# Single-residue edits on a helical minibinder for a PemK/MazF-family toxin

The target is a type II toxin-antitoxin system PemK/MazF family toxin from Imperialibacter.

Target sequence: MISVRKGDIVRIDFPFSDGIGTKPRPALVISNEAIHKTGDVSVVQISSKEKSDSLSLPINDADLTKALPLKSYIRIHKIFVVESEMISDVLSSLNPEKYRVVADRITQLIR

Starting binder, the first parent sequence: GEEEVRRMLKTMRNDPAEVLISLAVLMAELSGPRSDEEILSLYRALKKMSLDELRYAVVAAYFELMEYERREAARQ

The structures here are computed, and every shift in binding is a prediction, not a measurement.

## Helix 1, helix 3 and helix 4

What happens when R13 in helix 1 of the binder becomes acidic, R13->E?

Result: The edit is predicted to be neutral, and the parent sequence stays. R13 forms salt bridges with target D40 and E83, and its backbone bonds to that of target V81, which it also packs against. E13 keeps no lasting contact, though binder N14 gains a hydrogen bond to the backbone of target I79 and E18 packs on V81. The lost salt bridges probably contributed little on balance.

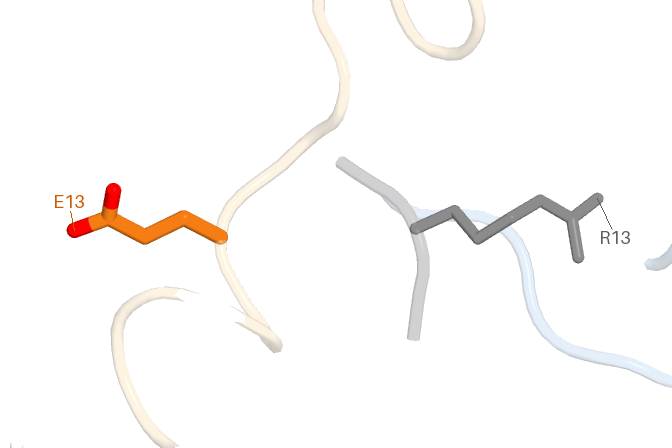
Close-up of R13->E, with the old side chain gray and the new one orange; no target residue, which would be blue, is close enough to be drawn. The close-ups each come from a single predicted structure, whose polar contacts are dashed; a bond that most other predictions lack is treated as absent in the text.

How does helix 3 respond to Y43->V, an aromatic residue replaced by a small aliphatic one?

Result: Predicted binding is far weaker, so the parent sequence is kept. Y43 packs on target I35 and D40 and hydrogen-bonds to D40. With V43 the model finds no dependable docked arrangement, so there are no new contacts to read. Valine has neither the aromatic ring nor a polar group, a likely reason for the loss.

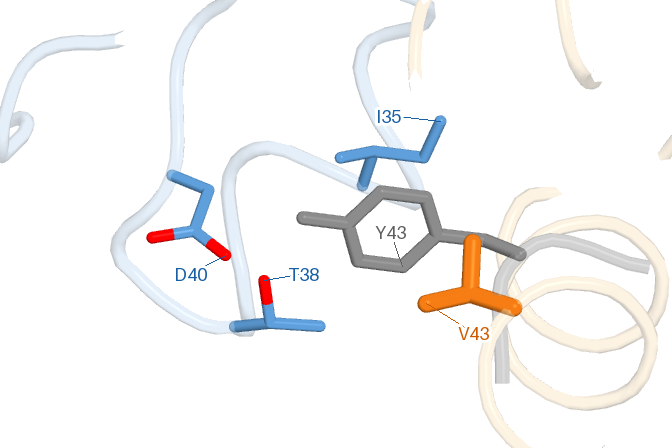
Close-up of Y43->V, the mutant laid onto the earlier design's pose, with target I35, T38 and D40.

In helix 4, what follows from trading an acid for a greasy side chain, E69->L?

Result: The edit is expected to reduce affinity, and the parent sequence is unchanged. E69 makes a salt bridge with target R100, while sitting near the like charge of target D104. L69 only grazes R100. Relief from D104 does not seem to make up for the lost charge pairing.

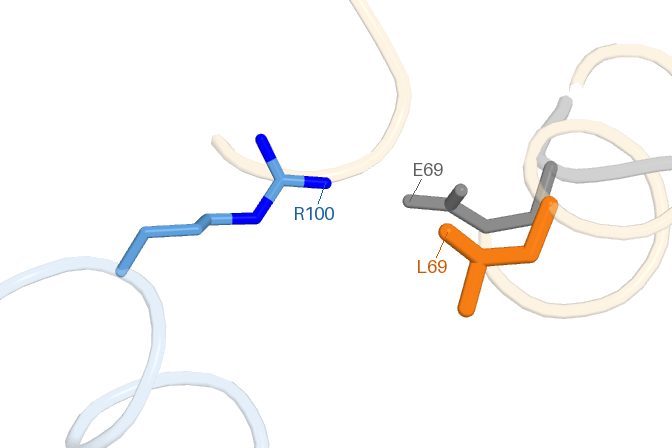
Close-up of E69->L, with target R100.

What if L65, also in helix 4, loses its side chain altogether, L65->G?

Result: The predicted effect is strongly negative, and the parent sequence remains. L65 packs on target T107. The G65 mutant has no reliable predicted pose. Glycine has no side chain to cover T107, which probably matters here.

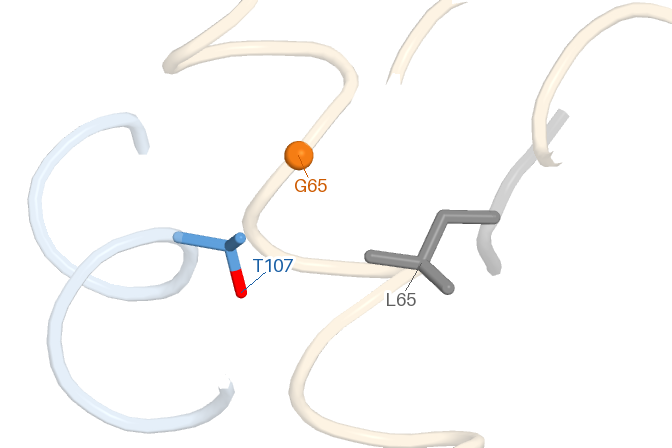
Close-up of L65->G, the mutant laid onto the earlier design's pose, with target T107.

Back at position 43, what does a long, positively charged side chain do, Y43->K?

Result: Predicted affinity falls, and the parent sequence stands. K43 still packs on target I35 and replaces the hydrogen bond to target D40 with a salt bridge. Elsewhere, binder R13 loses its salt bridge with target E83, V25 its packing on I35, and I39 its packing on target N32. Charge pairing with D40 is apparently no full substitute for the tyrosine ring.

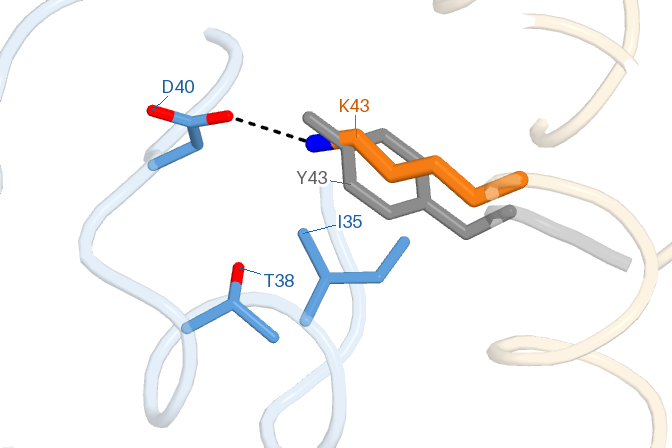
Close-up of Y43->K, with target I35, T38 and D40.

What does a hydrophobic residue do at position 13, R13->L?

Result: Predicted binding is far weaker, and R13 stays in the parent sequence. The arginine's salt bridges with target D40 and E83 have no counterpart in leucine, and the model no longer places the binder with any confidence. Since the R13->E mutant holds up without those bridges, their loss alone is a poor explanation; a greasy side chain may simply suit these charged surroundings badly.

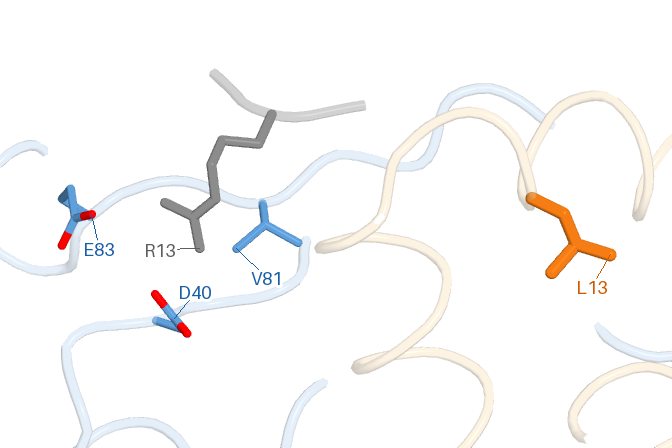
Close-up of R13->L, the mutant laid onto the earlier design's pose, with target D40, V81 and E83.

## The start of helix 1, and helix 3

Near the binder's first residues, what does removing a negative charge do, E3->N?

Result: The edit is predicted to be strongly deleterious, and the parent sequence is retained. Yet E3 has no steady contact with the target, and the N3 mutant yields no trustworthy pose to compare. The contacts do not explain this result.

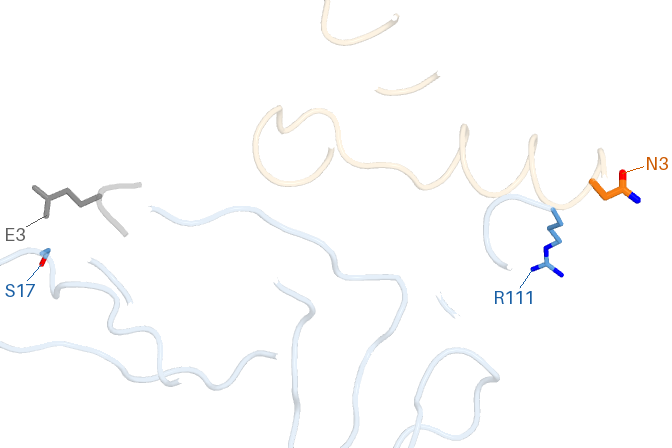
Close-up of E3->N, the mutant laid onto the earlier design's pose, with target S17 and R111.

What does shortening a branched hydrophobic side chain in helix 3 do, I39->A?

Result: Predicted affinity falls sharply, and I39 is kept in the parent sequence. I39 packs on target N32 and I35. For A39, no credible complex emerges. Alanine is probably too small to fill the space that isoleucine occupies.

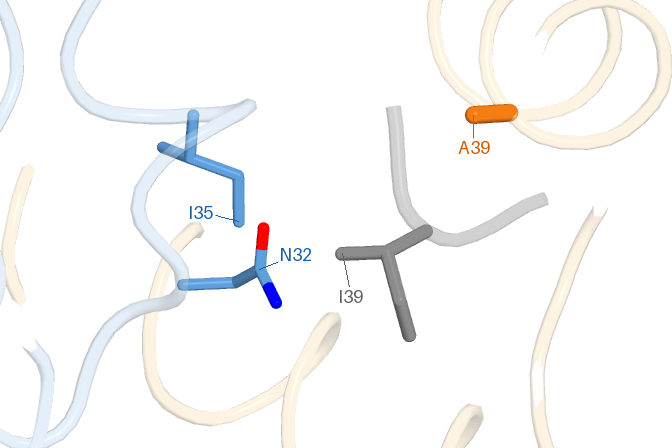
Close-up of I39->A, the mutant laid onto the earlier design's pose, with target N32 and I35.

How does position 13 take a polar, uncharged residue, R13->Q?

Result: Predicted binding is essentially unchanged, and the parent sequence carries on. Q13 gives up both salt bridges and the contacts with target V81, keeping only a fleeting touch on target F80. Binder N14 also stops packing on F80, while M8 now packs on target P15 and E18 on V81. As with R13->E, a polar residue seems acceptable here even without the charge pairing.

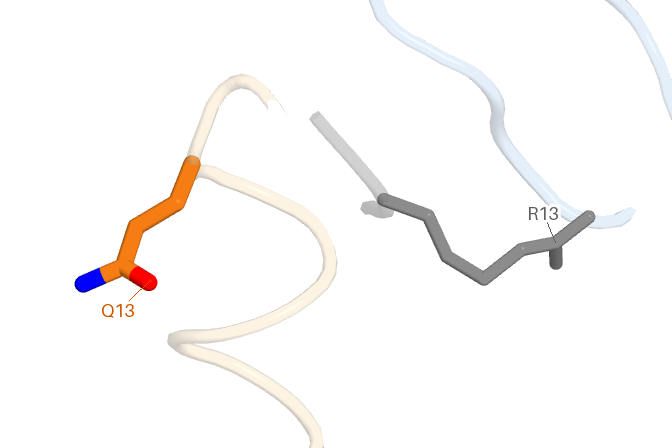
Close-up of R13->Q, the old binder laid onto the new pose; no target residue is close enough to be drawn.

What does a smaller aromatic ring do at position 43, Y43->H?

Result: The predicted effect is neutral, so Y43 stays in the parent sequence. H43 keeps the packing on target I35 but loses both the packing on target D40 and the hydrogen bond to it. Binder E18 also comes close to D40, a like charge. Set beside the valine and lysine mutants, this suggests that an aromatic ring against I35 counts for more than the bond to D40.

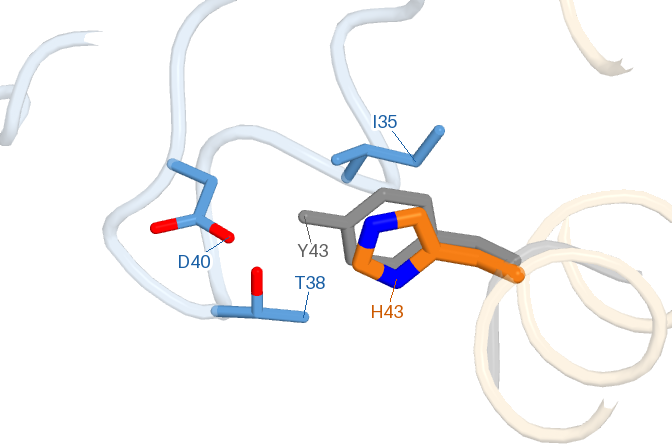
Close-up of Y43->H, with target I35, T38 and D40.

What does reversing a charge near the start of helix 1 do, E4->K?

Result: No real change in affinity is predicted, and the parent sequence is not replaced. Neither E4 nor K4 makes a lasting contact with the target, which fits the flat outcome.

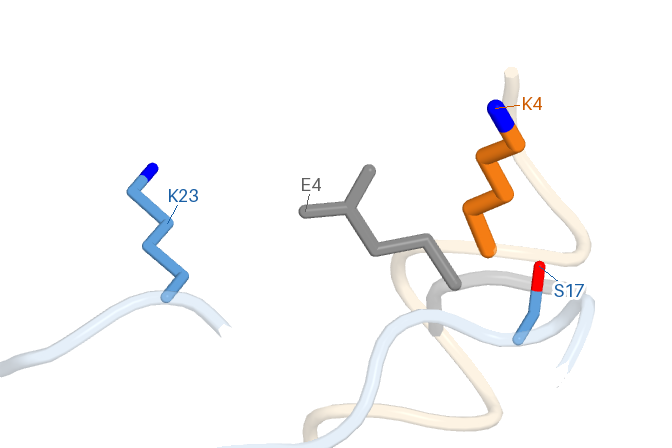
Close-up of E4->K, with target S17 and K23.

Can a branched but more polar residue stand in for isoleucine in helix 3, I39->T?

Result: The edit is predicted to be neutral, and the parent sequence is unaltered. T39 keeps the packing on target I35 and exchanges N32 for A34. Threonine is bulkier than alanine, which may be why it holds the site when A39 does not.

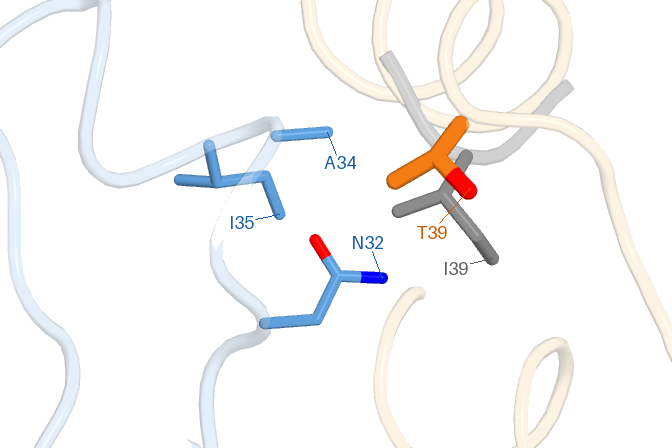
Close-up of I39->T, with target N32, A34 and I35.

## Helix 2

What does keeping the acid but shortening its side chain do in helix 2, E29->D?

Result: The edit is expected to enhance affinity, and the E29->D mutant becomes the new parent sequence. D29 keeps the salt bridge with target K6 and the hydrogen bond to target N32, and adds packing on N32. Around it, binder L26 packs on target I30, the backbone of L30 hydrogen-bonds to target R100, and D36 forms a salt bridge with target K37. The shorter acid may simply fit closer to N32, though the shares of these gains cannot be separated.

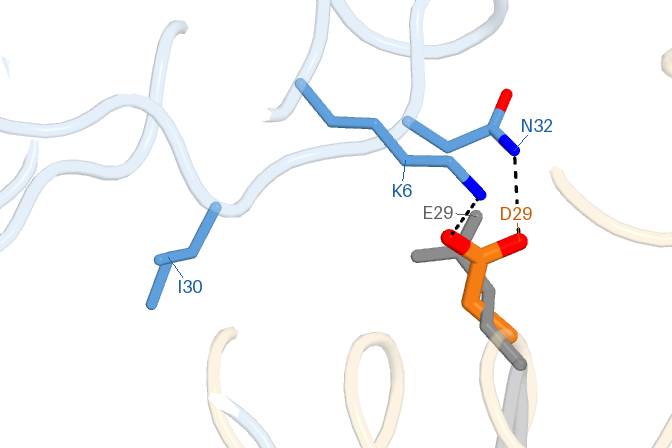
Close-up of E29->D, with target K6, I30 and N32.

What does a lysine do in place of a small hydrophobic residue in helix 2, V25->K?

Result: Predicted binding is far weaker, and the parent sequence, now with D29, stays. V25 packs on target I35. The K25 mutant gives no pose worth trusting. A positive charge is probably a poor match for this greasy contact.

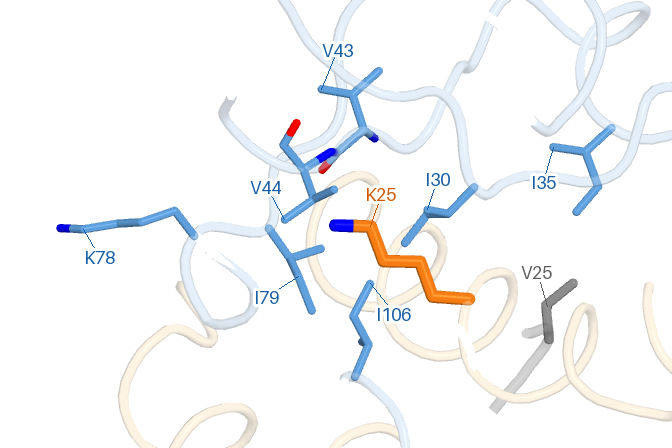
Close-up of V25->K, the mutant laid onto the earlier design's pose, with target I30, I35, V43, V44, K78, I79 and I106.

What does proline do at position 29, D29->P?

Result: The predicted effect is strongly negative, and D29 remains in the parent sequence. D29 holds target K6 by a salt bridge and target N32 by a hydrogen bond and packing. P29 offers no charge, and the predicted complex loses its definition. Proline also tends to disrupt helices, so the damage may go beyond the missing acid.

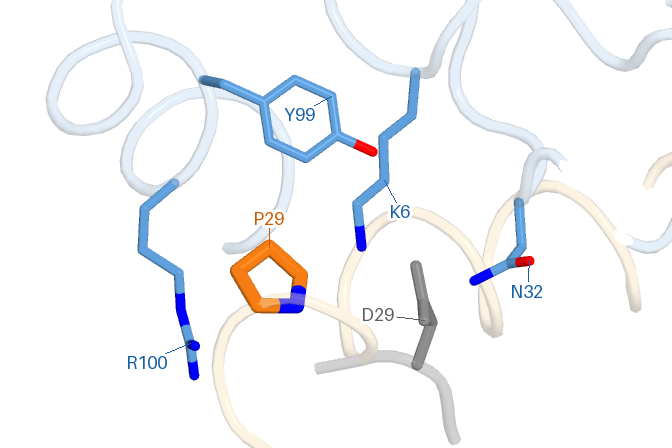
Close-up of D29->P, the mutant laid onto the earlier design's pose, with target K6, N32, Y99 and R100.

At the start of helix 2, what does swapping an acid for a shorter neutral residue do, E18->N?

Result: The edit is expected to reduce affinity greatly, and the parent sequence is kept. In it, E18 makes only a light contact with target V81, and the N18 mutant has no dependable pose. So slight a contact does not account for so large a drop.

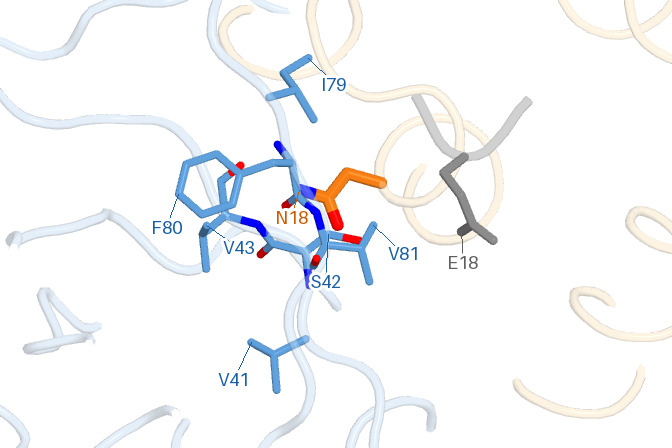
Close-up of E18->N, the mutant laid onto the earlier design's pose, with target V41, S42, V43, I79, F80 and V81.

What does putting a charge on a flexible hydrophobic position in helix 2 do, M27->K?

Result: Predicted affinity drops steeply, and M27 stays in the parent sequence. M27 packs on target T107 and I110, whereas K27 keeps only T107. Binder L23 picks up packing on I110, but D29 loses its hydrogen bond to and packing on target N32, and D36 its salt bridge with target K37. A charged side chain is probably ill suited to the hydrophobic I110.

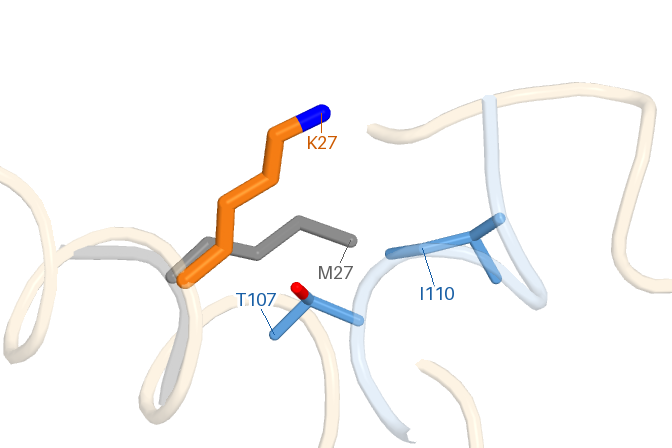
Close-up of M27->K, with target T107 and I110.

## Helix 4 and the loop after helix 1

What does cutting a large aromatic residue down to a methyl group do in helix 4, Y62->A?

Result: Predicted binding is about the same, so the parent sequence keeps Y62. The tyrosine packs on target T107 and I110 and hydrogen-bonds to target R111; A62 only packs on R111. Binder L23 gains packing on I110, L65 packs on R111, and E69 forms a salt bridge with R111. Against that, R13 loses its salt bridge with target E83, D29 its packing on target N32, and D36 its salt bridge with target K37. The gains may offset the losses.

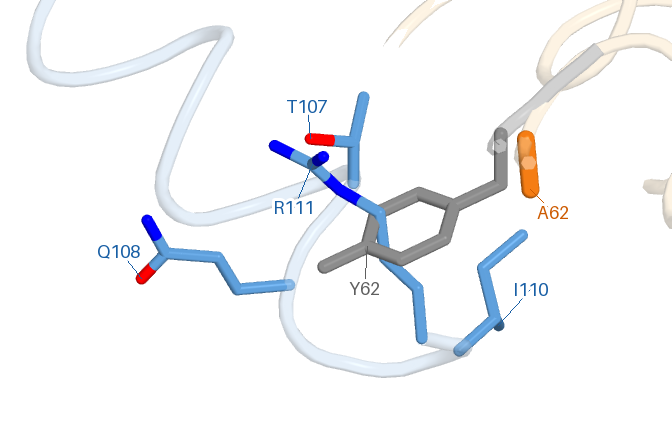
Close-up of Y62->A, with target T107, Q108, I110 and R111.

In the loop between helices 1 and 2, what does a large aromatic residue do in place of an acid, D15->W?

Result: The edit is predicted to be beneficial, and the D15->W mutant becomes the parent sequence. D15 has no steady contact, while W15 packs on target L109 and I110. Binder M8 and M12 also pack on I110, and the E18 side chain hydrogen-bonds to the backbone of target V81. In exchange, M12 leaves target F14 and F80, and R13 loses its salt bridge with target D40. The broad, hydrophobic tryptophan probably suits L109 and I110 better than a charged aspartate.

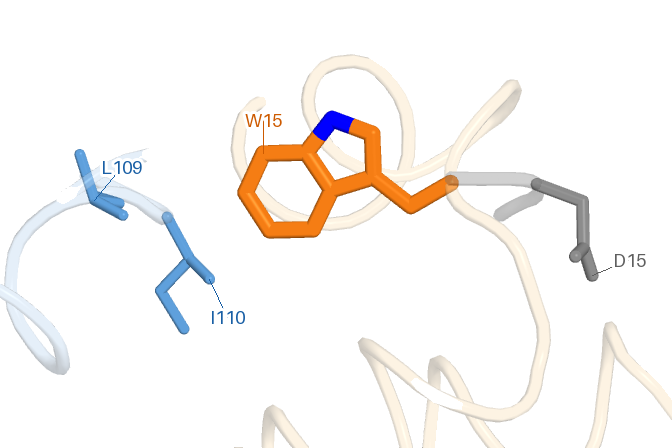
Close-up of D15->W, the old binder laid onto the new pose, with target L109 and I110.

## The complete interface

The overall best design is the starting binder with E29->D + D15->W, and its predicted binding is far stronger than that of the start.

Final binder: GEEEVRRMLKTMRNWPAEVLISLAVLMADLSGPRSDEEILSLYRALKKMSLDELRYAVVAAYFELMEYERREAARQ

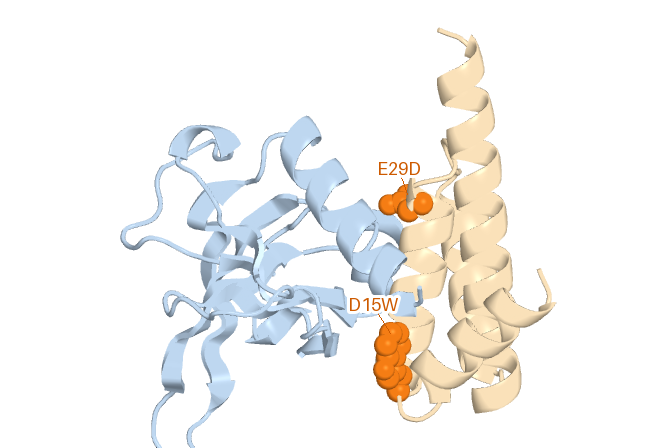
The whole final complex, with the target pale blue, the binder pale orange, and the side chains that differ from the start as orange spheres.

## What this target wants from a binder

The predictions favor hydrophobic side chains over the target's I35, T107 and I110. Binder V25 and M27 should stay uncharged and greasy, and L65 needs a real side chain. Position 39 wants branched bulk: isoleucine or threonine, not alanine. Position 43 wants an aromatic ring; histidine matches tyrosine, while lysine and valine do not. At position 15, tryptophan adds cover on target L109 and I110, though neighboring contacts shift with it.

Charges belong where the target offers partners. An acid at position 29 meets K6 and N32, with aspartate favored over glutamate and proline to be avoided. E69 is best kept to pair with R100.

Position 13 tolerates glutamate or glutamine but not leucine. Position 62 tolerates alanine. Lysine at position 4 is neutral in the starting design, but in the final one E4 pairs with target R111, so that tolerance may not carry over. E3 and E18 are safest left alone: changing either to asparagine is predicted to be very costly, for reasons the contacts do not show.